Researcher: An arginine on a strand stands out at this site on the target, an HTH arsR-type domain-containing protein. The binder is an antibody Fv.

Target: MLEALFGNSTIEKILFTLLVYGEGYALGIAKTFNAPVNRIQQQLRRLENGGIVASRLIGKVRIYSLNPRYPFLKELQAFLTKAYEFIPEKEKEAYYRKRTRPRRAGKPL

Starting design: VH: EVKLLESGGGLVKPGGSLKLSCTASGITIDNLIMSWVRQIPEKRLEWVASILFEAAIAYPDSVAGRFTISRDNVRNILYLQMSSLRSEDTALYYCARLSSKDYWGQGTLVTVSS VL: DIVMTQAAFSNPVTLGTSASISCRSTKSLLTESDINSLYWYLQKPGQSPQLLIYQGSNRASGVPNRFSSSGSGTDFTLRISRVEAEDVGVYYCAQSYDISYTFGGGTKLEIK

The two are predicted to dock like this:
Amino acid sequence: MLEALFGNSTIEKILFTLLVYGEGYALGIAKTFNAPVNRIQQQLRRLENGGIVASRLIGKVRIYSLNPRYPFLKELQAFLTKAYEFIPEKEKEAYYRKRTRPRRAGKPL
Amino acid sequence: EVKLLESGGGLVKPGGSLKLSCTASGITIDNLIMSWVRQIPEKRLEWVASILFEAAIAYPDSVAGRFTISRDNVRNILYLQMSSLRSEDTALYYCARLSSKDYWGQGTLVTVSS
Amino acid sequence: DIVMTQAAFSNPVTLGTSASISCRSTKSLLTESDINSLYWYLQKPGQSPQLLIYQGSNRASGVPNRFSSSGSGTDFTLRISRVEAEDVGVYYCAQSYDISYTFGGGTKLEIK
């Protein structure tokens, strides 16, 4: 969807993951997309070097999020939110949503 | 739509044990940091456990050695095994996702009383 | 260990005016990335807590811009402009280290 803008589809997958879940780590993202973890790490480092994502170390695991100091954070989030609406429903279910048994209805979040 | 639903609370004697469950839906928890937070009625919030995976687990000193956080990634359930319970463990226990996009359950009440 | 300190009550405010809630930590929350690991939560009466501010000054999704947080290091202030009736509740600051959290004691917002 956004590959032409970002230069590759891995960046798109990372940014949507961080939008939807708030944070992520390289191995978890790699498992979600069946991608080489080295490819995910490379793109996360590129995004961090550009100031778009930030990270912190938790034990031996580096956790990434959209950078709260990124000057265009709100604009980026708005753009990604709009673009997310056009992701096919099956793709959202596969990568960005819980595959779950039907739940009890009724409590707003 | 994300929902977290706690269960397994109740009345238990000091020294006893209890296992809390949190069923998650609308979100897959296996790659997320998940937490338990408790609240003594009309008092402050107290974080009591977090897990990312088996090698990234944390507890405060107040519960370390007595509480164990775990999860079942197949059933998408977060657990808190509580042992050697004391009266000061009486609280409402929340299952929570504590990130820039937070989610909380409604809590399950644990009462430790003789 | 880090202690997060808040007053138990705010100064009472009139609807439509501003309120400020202070939070102090015993240790600097400023990370090596120049991001404060500070969070603000609101717990409305009878509800679970909800995130207002994350990582220093960023508003969580759906939080109105009348909520803002300022400060760095050890001293932080949550400001609520144009206080509304639904803003009633207890406001908690928190810090996050690794995957652990420390909550302040909470500050109850009172409306005249």

Modeller: All structures and outcomes here are computed predictions, not measurements. H: and L: mark the antibody's heavy and light chains, each numbered sequentially, and target residues have no prefix. Each round modifies the template, the best design so far.

Researcher: What comes of H:Leu32Phe in CDR-H1 with H:Ser100Asp in CDR-H3?

Modeller: Computed binding goes down sharply. In the template, H:Leu32 rests against Tyr21 and H:Ser100 hydrogen-bonds to the Gly22 backbone. The variant cannot be placed reliably, so crowding by phenylalanine or repulsion between aspartate and Glu23 is only a guess.

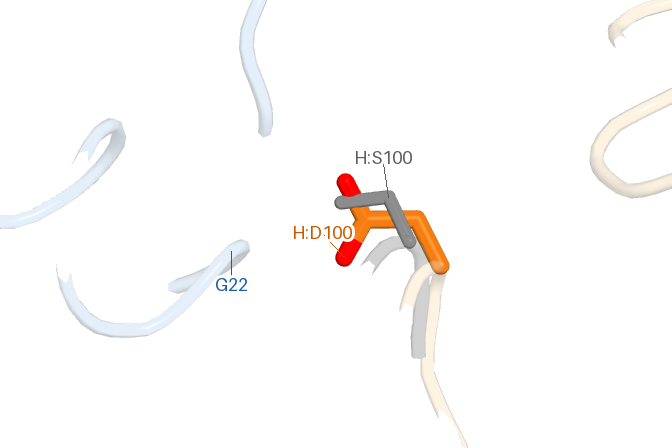
H:Ser100Asp beside Gly22, with the old side chain gray, the new one orange and the target blue. Dashes in these pictures mark polar contacts in a single prediction; some don't hold up in repeat predictions, and the text doesn't count them.

Researcher: And H:Arg97Lys in CDR-H3 with L:Ile35Lys in CDR-L1?

Modeller: Again computed binding goes far down, with no dependable pose. H:Arg97 normally bonds to the Tyr21 backbone and forms a salt bridge with Glu23, while L:Ile35 lies against Pro68 and Arg69. Lysine lacks arginine's spread of hydrogen-bond donors, and a positive charge near Arg69 may be unwelcome. Either could contribute.

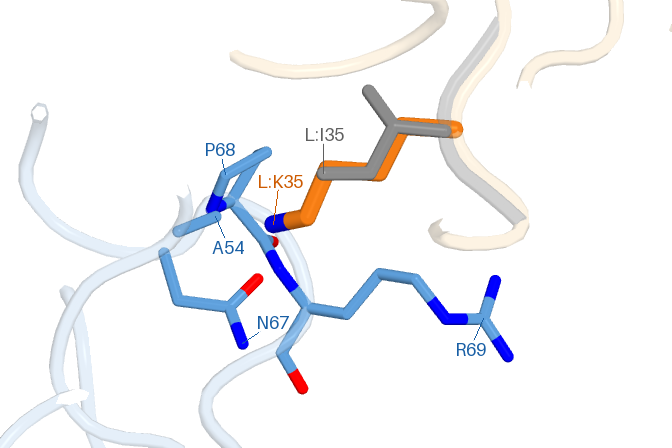
L:Ile35Lys, overlaid on the template's pose, near Ala54, Asn67, Pro68 and Arg69.

Researcher: What about H:Ala58Tyr in CDR-H2 with L:Tyr97Leu in CDR-L3?

Modeller: Computed binding goes up, and both enter the template. Neither old residue has a steady contact, whereas H:Tyr58 reaches Gly59 and L:Leu97 grazes Arg56 and Leu57. Glycine leaves the backbone exposed, which may suit an aromatic ring, but this round cannot divide the credit. Elsewhere, H:Leu52 gains a backbone hydrogen bond to Tyr25, and H:Arg97 trades its Glu23 salt bridge for a bond to that residue's backbone.

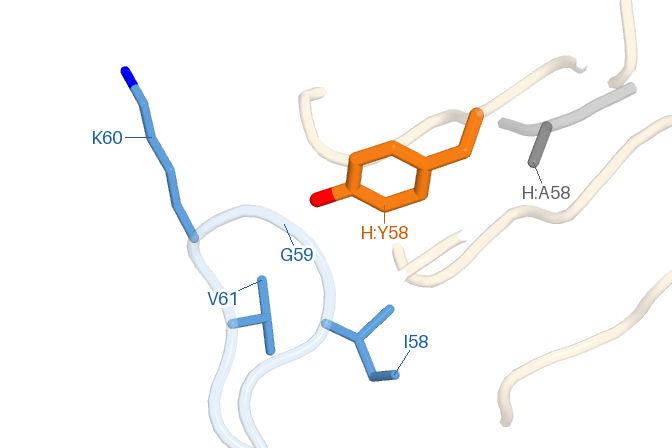
H:Ala58Tyr beside Ile58, Gly59, Lys60 and Val61.

Researcher: How does L:Asp34Gly in CDR-L1 fare?

Modeller: It sends computed binding down. Both residues only brush Arg69, so the contacts do not explain the loss. Glycine might make the loop too flexible.

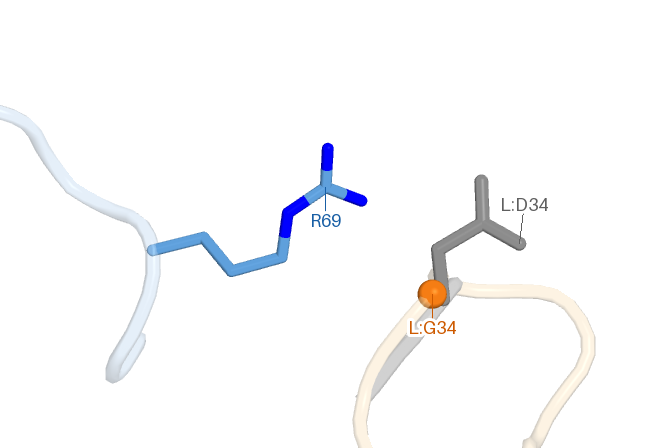
L:Asp34Gly near Arg69.

Researcher: And L:Ile35Val in CDR-L1 with L:Ser96Leu in CDR-L3?

Modeller: With this pair computed binding goes up, so the template takes both. Valine keeps the packing against Pro68 and Arg69, and leucine keeps serine's backbone hydrogen bond to Arg56. L:Asp34 now settles against Arg69, hinting at a closer fit, though neither substitution is isolated.

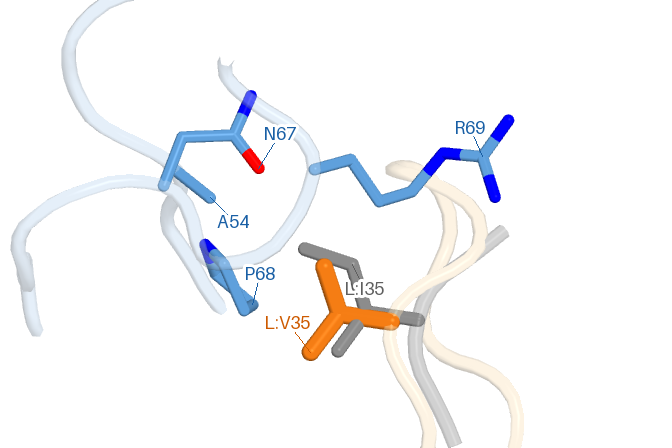
L:Ile35Val with Ala54, Asn67, Pro68 and Arg69.

Researcher: What do H:Phe53Met in CDR-H2 and L:Ser37Arg in CDR-L1 do?

Modeller: Computed binding goes down steeply. H:Phe53 sits against Tyr25 and Val61, which methionine only skims. L:Arg37 presses on Arg56, which serine hardly reaches, bringing two positive charges together, and L:Leu96 loses its bond there. Lost ring packing and repulsion are both plausible causes.

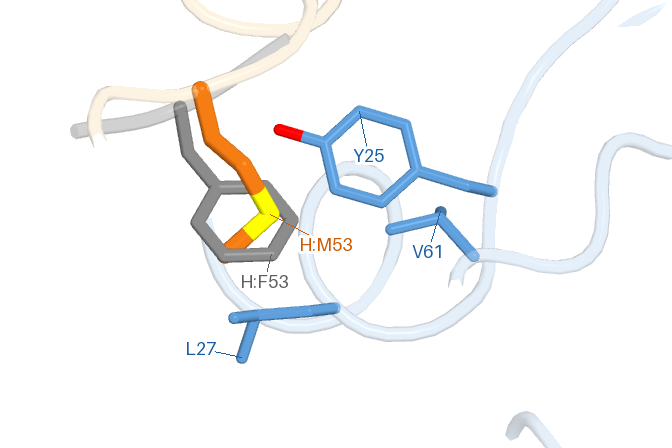
H:Phe53Met by Tyr25, Leu27 and Val61.

Researcher: What about H:Ala56Leu and H:Tyr58Arg, both in CDR-H2?

Modeller: Computed binding holds about level, and the template stays. Where alanine just brushes Val61, leucine packs against it and Ile58. Arginine, however, keeps little of tyrosine's contact with Gly59. A gain and a loss may cancel.

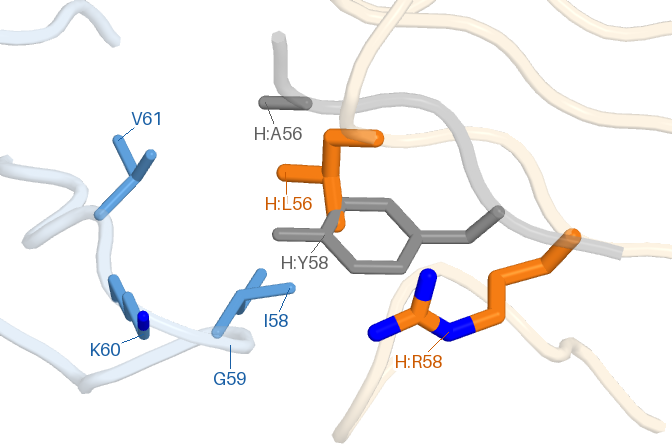
H:Ala56Leu and H:Tyr58Arg along Ile58, Gly59, Lys60 and Val61.

Researcher: And H:Tyr58Thr alone?

Modeller: That takes computed binding down. The packing on Gly59 disappears, and threonine finds no lasting contact. This suggests that the tyrosine's reach matters.

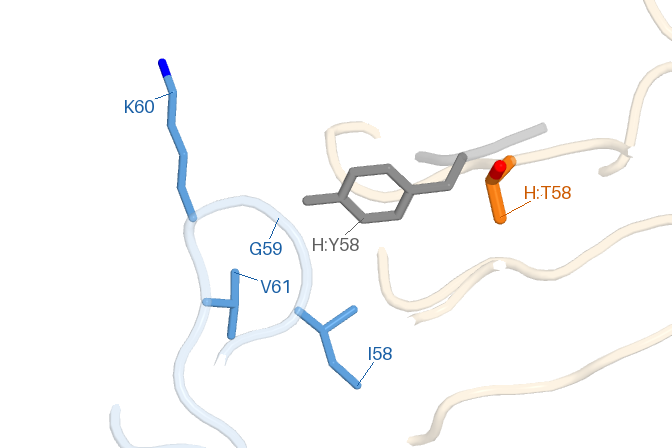
H:Tyr58Thr near Ile58, Gly59, Lys60 and Val61.

Researcher: How about H:Leu98Asp with H:Ser100Pro in CDR-H3?

Modeller: Computed binding goes a long way down. Aspartate, like the leucine it replaces, grazes Glu23, and it also brushes Arg56. Proline turns serine's light touch on Gly22 into packing against Gly22 and Glu23, but H:Lys101 comes off Tyr21. An acid near Glu23, or proline's constraint on the backbone, may outweigh the added contact.

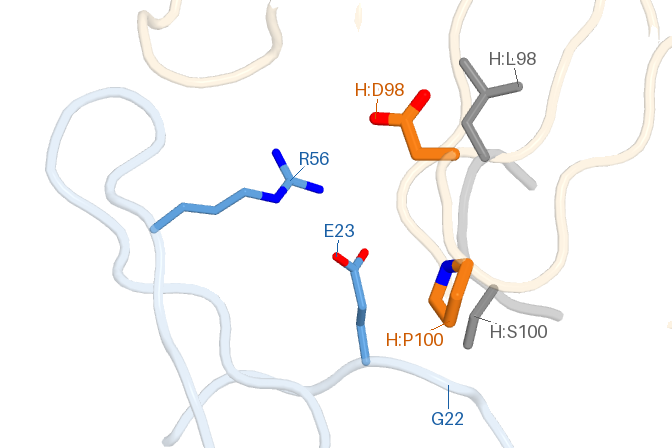
H:Leu98Asp and H:Ser100Pro with Gly22, Glu23 and Arg56.

Researcher: What follows from H:Gly26Gln and H:Asn31Ser in CDR-H1?

Modeller: There is little change in computed binding, and neither is kept. Glutamine rests on Arg99, where glycine skims Arg97 and Lys98. Serine stays against Gly28 and swaps asparagine's hydrogen bond to Thr32 for one to the Gly28 backbone, possibly an even trade.

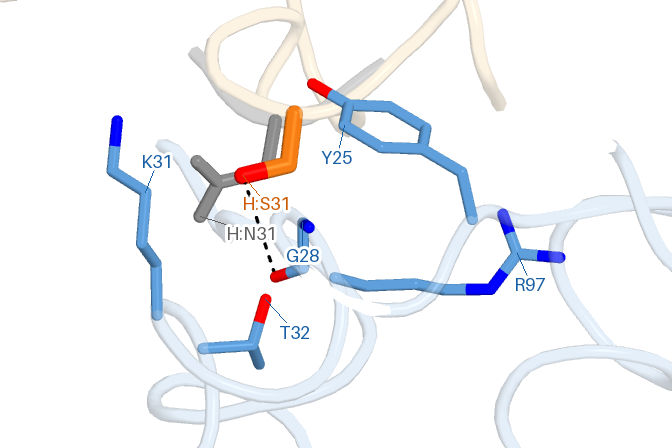
H:Asn31Ser among Tyr25, Gly28, Lys31, Thr32 and Arg97.

Researcher: And L:Ser37Tyr in CDR-L1?

Modeller: Computed binding goes up, and the tyrosine joins the template. It lies against Arg56, which serine scarcely meets. An aromatic ring can pack along arginine without adding positive charge, which probably helps here. L:Leu97 also gains a backbone hydrogen bond to Arg56 and H:Tyr58 bonds to the Lys60 backbone, although L:Val35 loses its packing on Arg69.

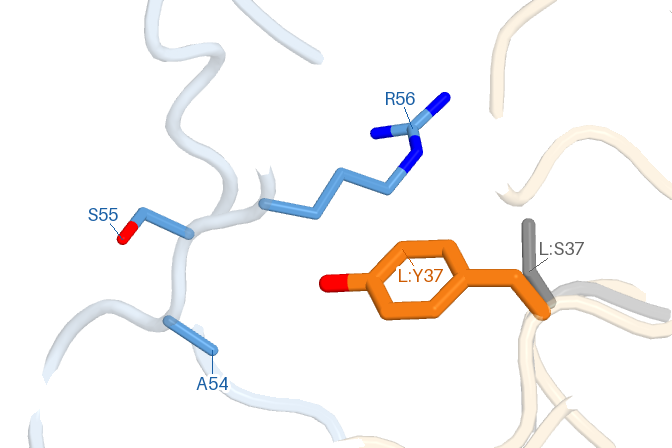
L:Ser37Tyr beside Ala54, Ser55 and Arg56.

Researcher: What does L:Ser33His do in the same loop?

Modeller: It leaves computed binding about the same and is not adopted. Serine grazes Arg69, while histidine hydrogen-bonds to Glu48 and packs against it and Ala54. The cost of stripping water from these polar groups may offset the new contacts.

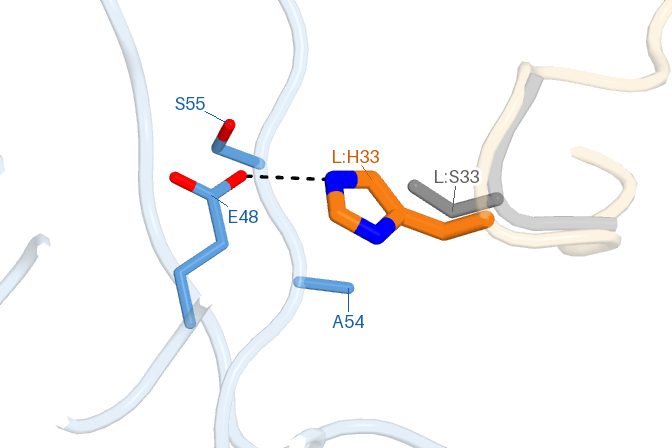
L:Ser33His with Glu48, Ala54 and Ser55.

Researcher: And H:Ala56Asn in CDR-H2?

Modeller: Computed binding hardly moves, so alanine stays. Asparagine meets Val61 more fully, as leucine does, but extra contact from this position seems to bring little.

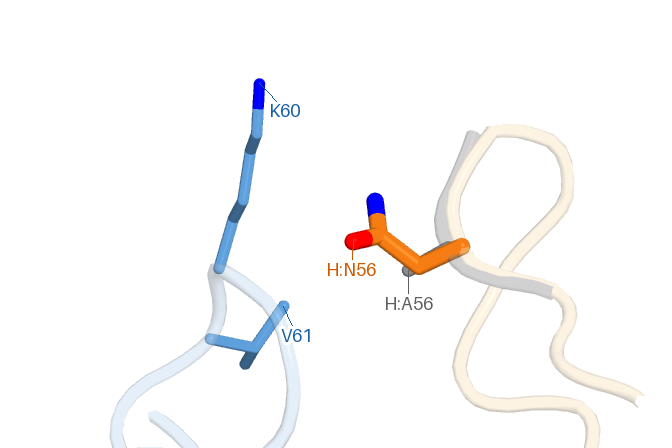
H:Ala56Asn near Lys60 and Val61.

Researcher: What about H:Ile33Leu in CDR-H1 with H:Phe53Asp in CDR-H2?

Modeller: Computed binding is roughly unchanged, and the template stands. Leucine gives up isoleucine's packing on Ile63 for glancing contacts with Glu23 and Ile58. Aspartate only skims Tyr25 and Leu27, whereas phenylalanine packs against both and Val61. The contacts do not explain why these losses are tolerated, and the result cautions against blaming H:Phe53Met alone for the earlier drop.

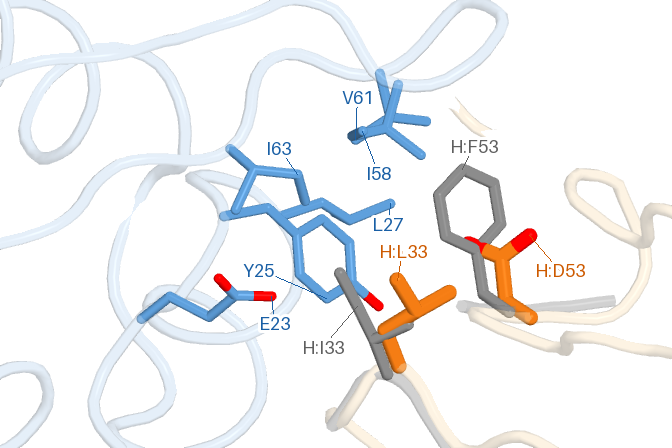
H:Ile33Leu and H:Phe53Asp with Glu23, Tyr25, Leu27, Ile58, Val61 and Ile63.

Researcher: How do H:Leu98Gly in CDR-H3 and L:Tyr37Thr in CDR-L1 fare?

Modeller: They bring computed binding down heavily. Glycine loses leucine's faint contact with Glu23, and threonine retains little of tyrosine's packing on Arg56. Heavy-chain contacts with Tyr25, Leu27 and Gly28 also thin out. Both the missing ring and a looser CDR-H3 could contribute.

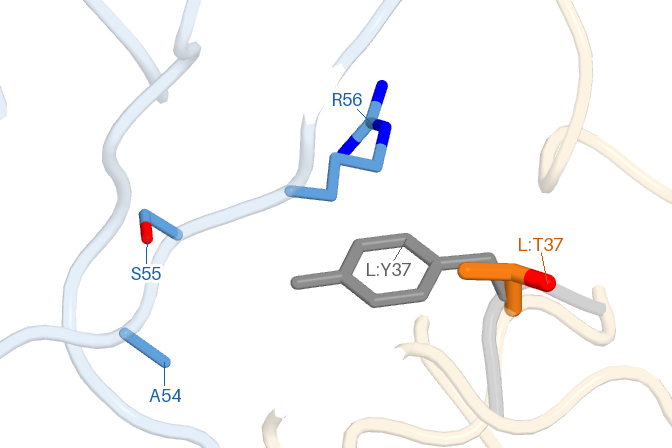
L:Tyr37Thr beside Ala54, Ser55 and Arg56.

Researcher: And L:Ser33Ala in CDR-L1 with L:Leu97Asp in CDR-L3?

Modeller: Computed binding goes down by a large margin. Alanine, like serine, makes only glancing contact. Aspartate loses leucine's backbone bond to Arg56 and forms no salt bridge in return. H:Tyr58 also loses its Lys60 bond, and L:Tyr101 its packing on Ile58. A disturbed CDR-L3 is plausible, though the substitutions are not separated.

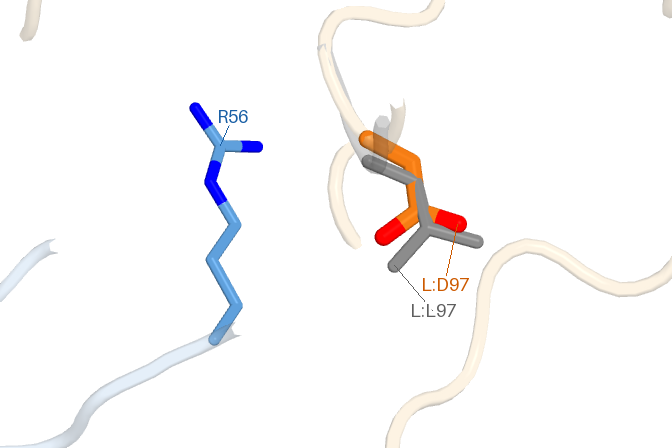
L:Leu97Asp near Arg56.

Researcher: Which design comes out best overall?

Modeller: The template carrying H:Ala58Tyr, L:Ile35Val, L:Ser37Tyr, L:Ser96Leu and L:Tyr97Leu. Its computed binding is far above the starting design's, and its interface is predicted with confidence.

Final design: VH: EVKLLESGGGLVKPGGSLKLSCTASGITIDNLIMSWVRQIPEKRLEWVASILFEAAIYYPDSVAGRFTISRDNVRNILYLQMSSLRSEDTALYYCARLSSKDYWGQGTLVTVSS VL: DIVMTQAAFSNPVTLGTSASISCRSTKSLLTESDVNYLYWYLQKPGQSPQLLIYQGSNRASGVPNRFSSSGSGTDFTLRISRVEAEDVGVYYCAQLLDISYTFGGGTKLEIK

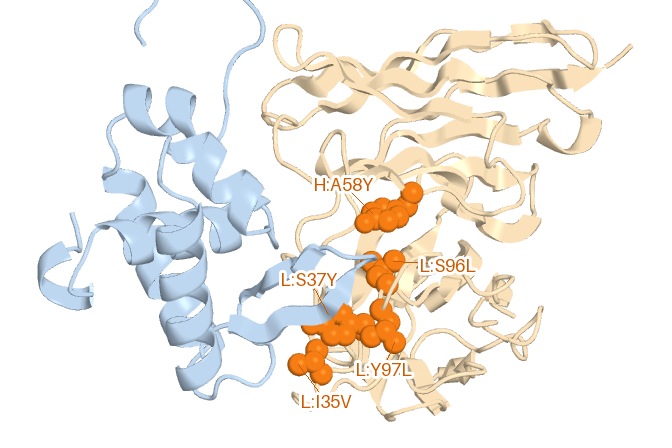
The final complex, with the target pale blue, the binder pale orange and the substituted side chains as orange spheres.

Researcher: So what does this target want from a binder?

Modeller: At Arg56, the predictions favor an aromatic neighbor, L:Tyr37, with backbone hydrogen bonds from L:Leu96 and L:Leu97. At Gly59 and Lys60, they favor the reach of H:Tyr58. Single substitutions support both tyrosines.

Around these, the modelled interface uses hydrophobic side chains: H:Ile27 and H:Leu32 on Tyr21, H:Leu52 and the apparently replaceable H:Phe53 on Tyr25 and Val61, L:Val35 on Pro68, and L:Ile99 and L:Tyr101 on Ile58. H:Arg97 donates hydrogen bonds to the Tyr21 and Glu23 backbone.

The predictions disfavor glycine at L:34 and threonine at H:58. With less certainty, because the substitutions come in pairs, they also argue against positive charges facing Arg56 or Arg69, aspartate at L:97, and aspartate, proline or glycine at the CDR-H3 positions near Gly22 and Glu23.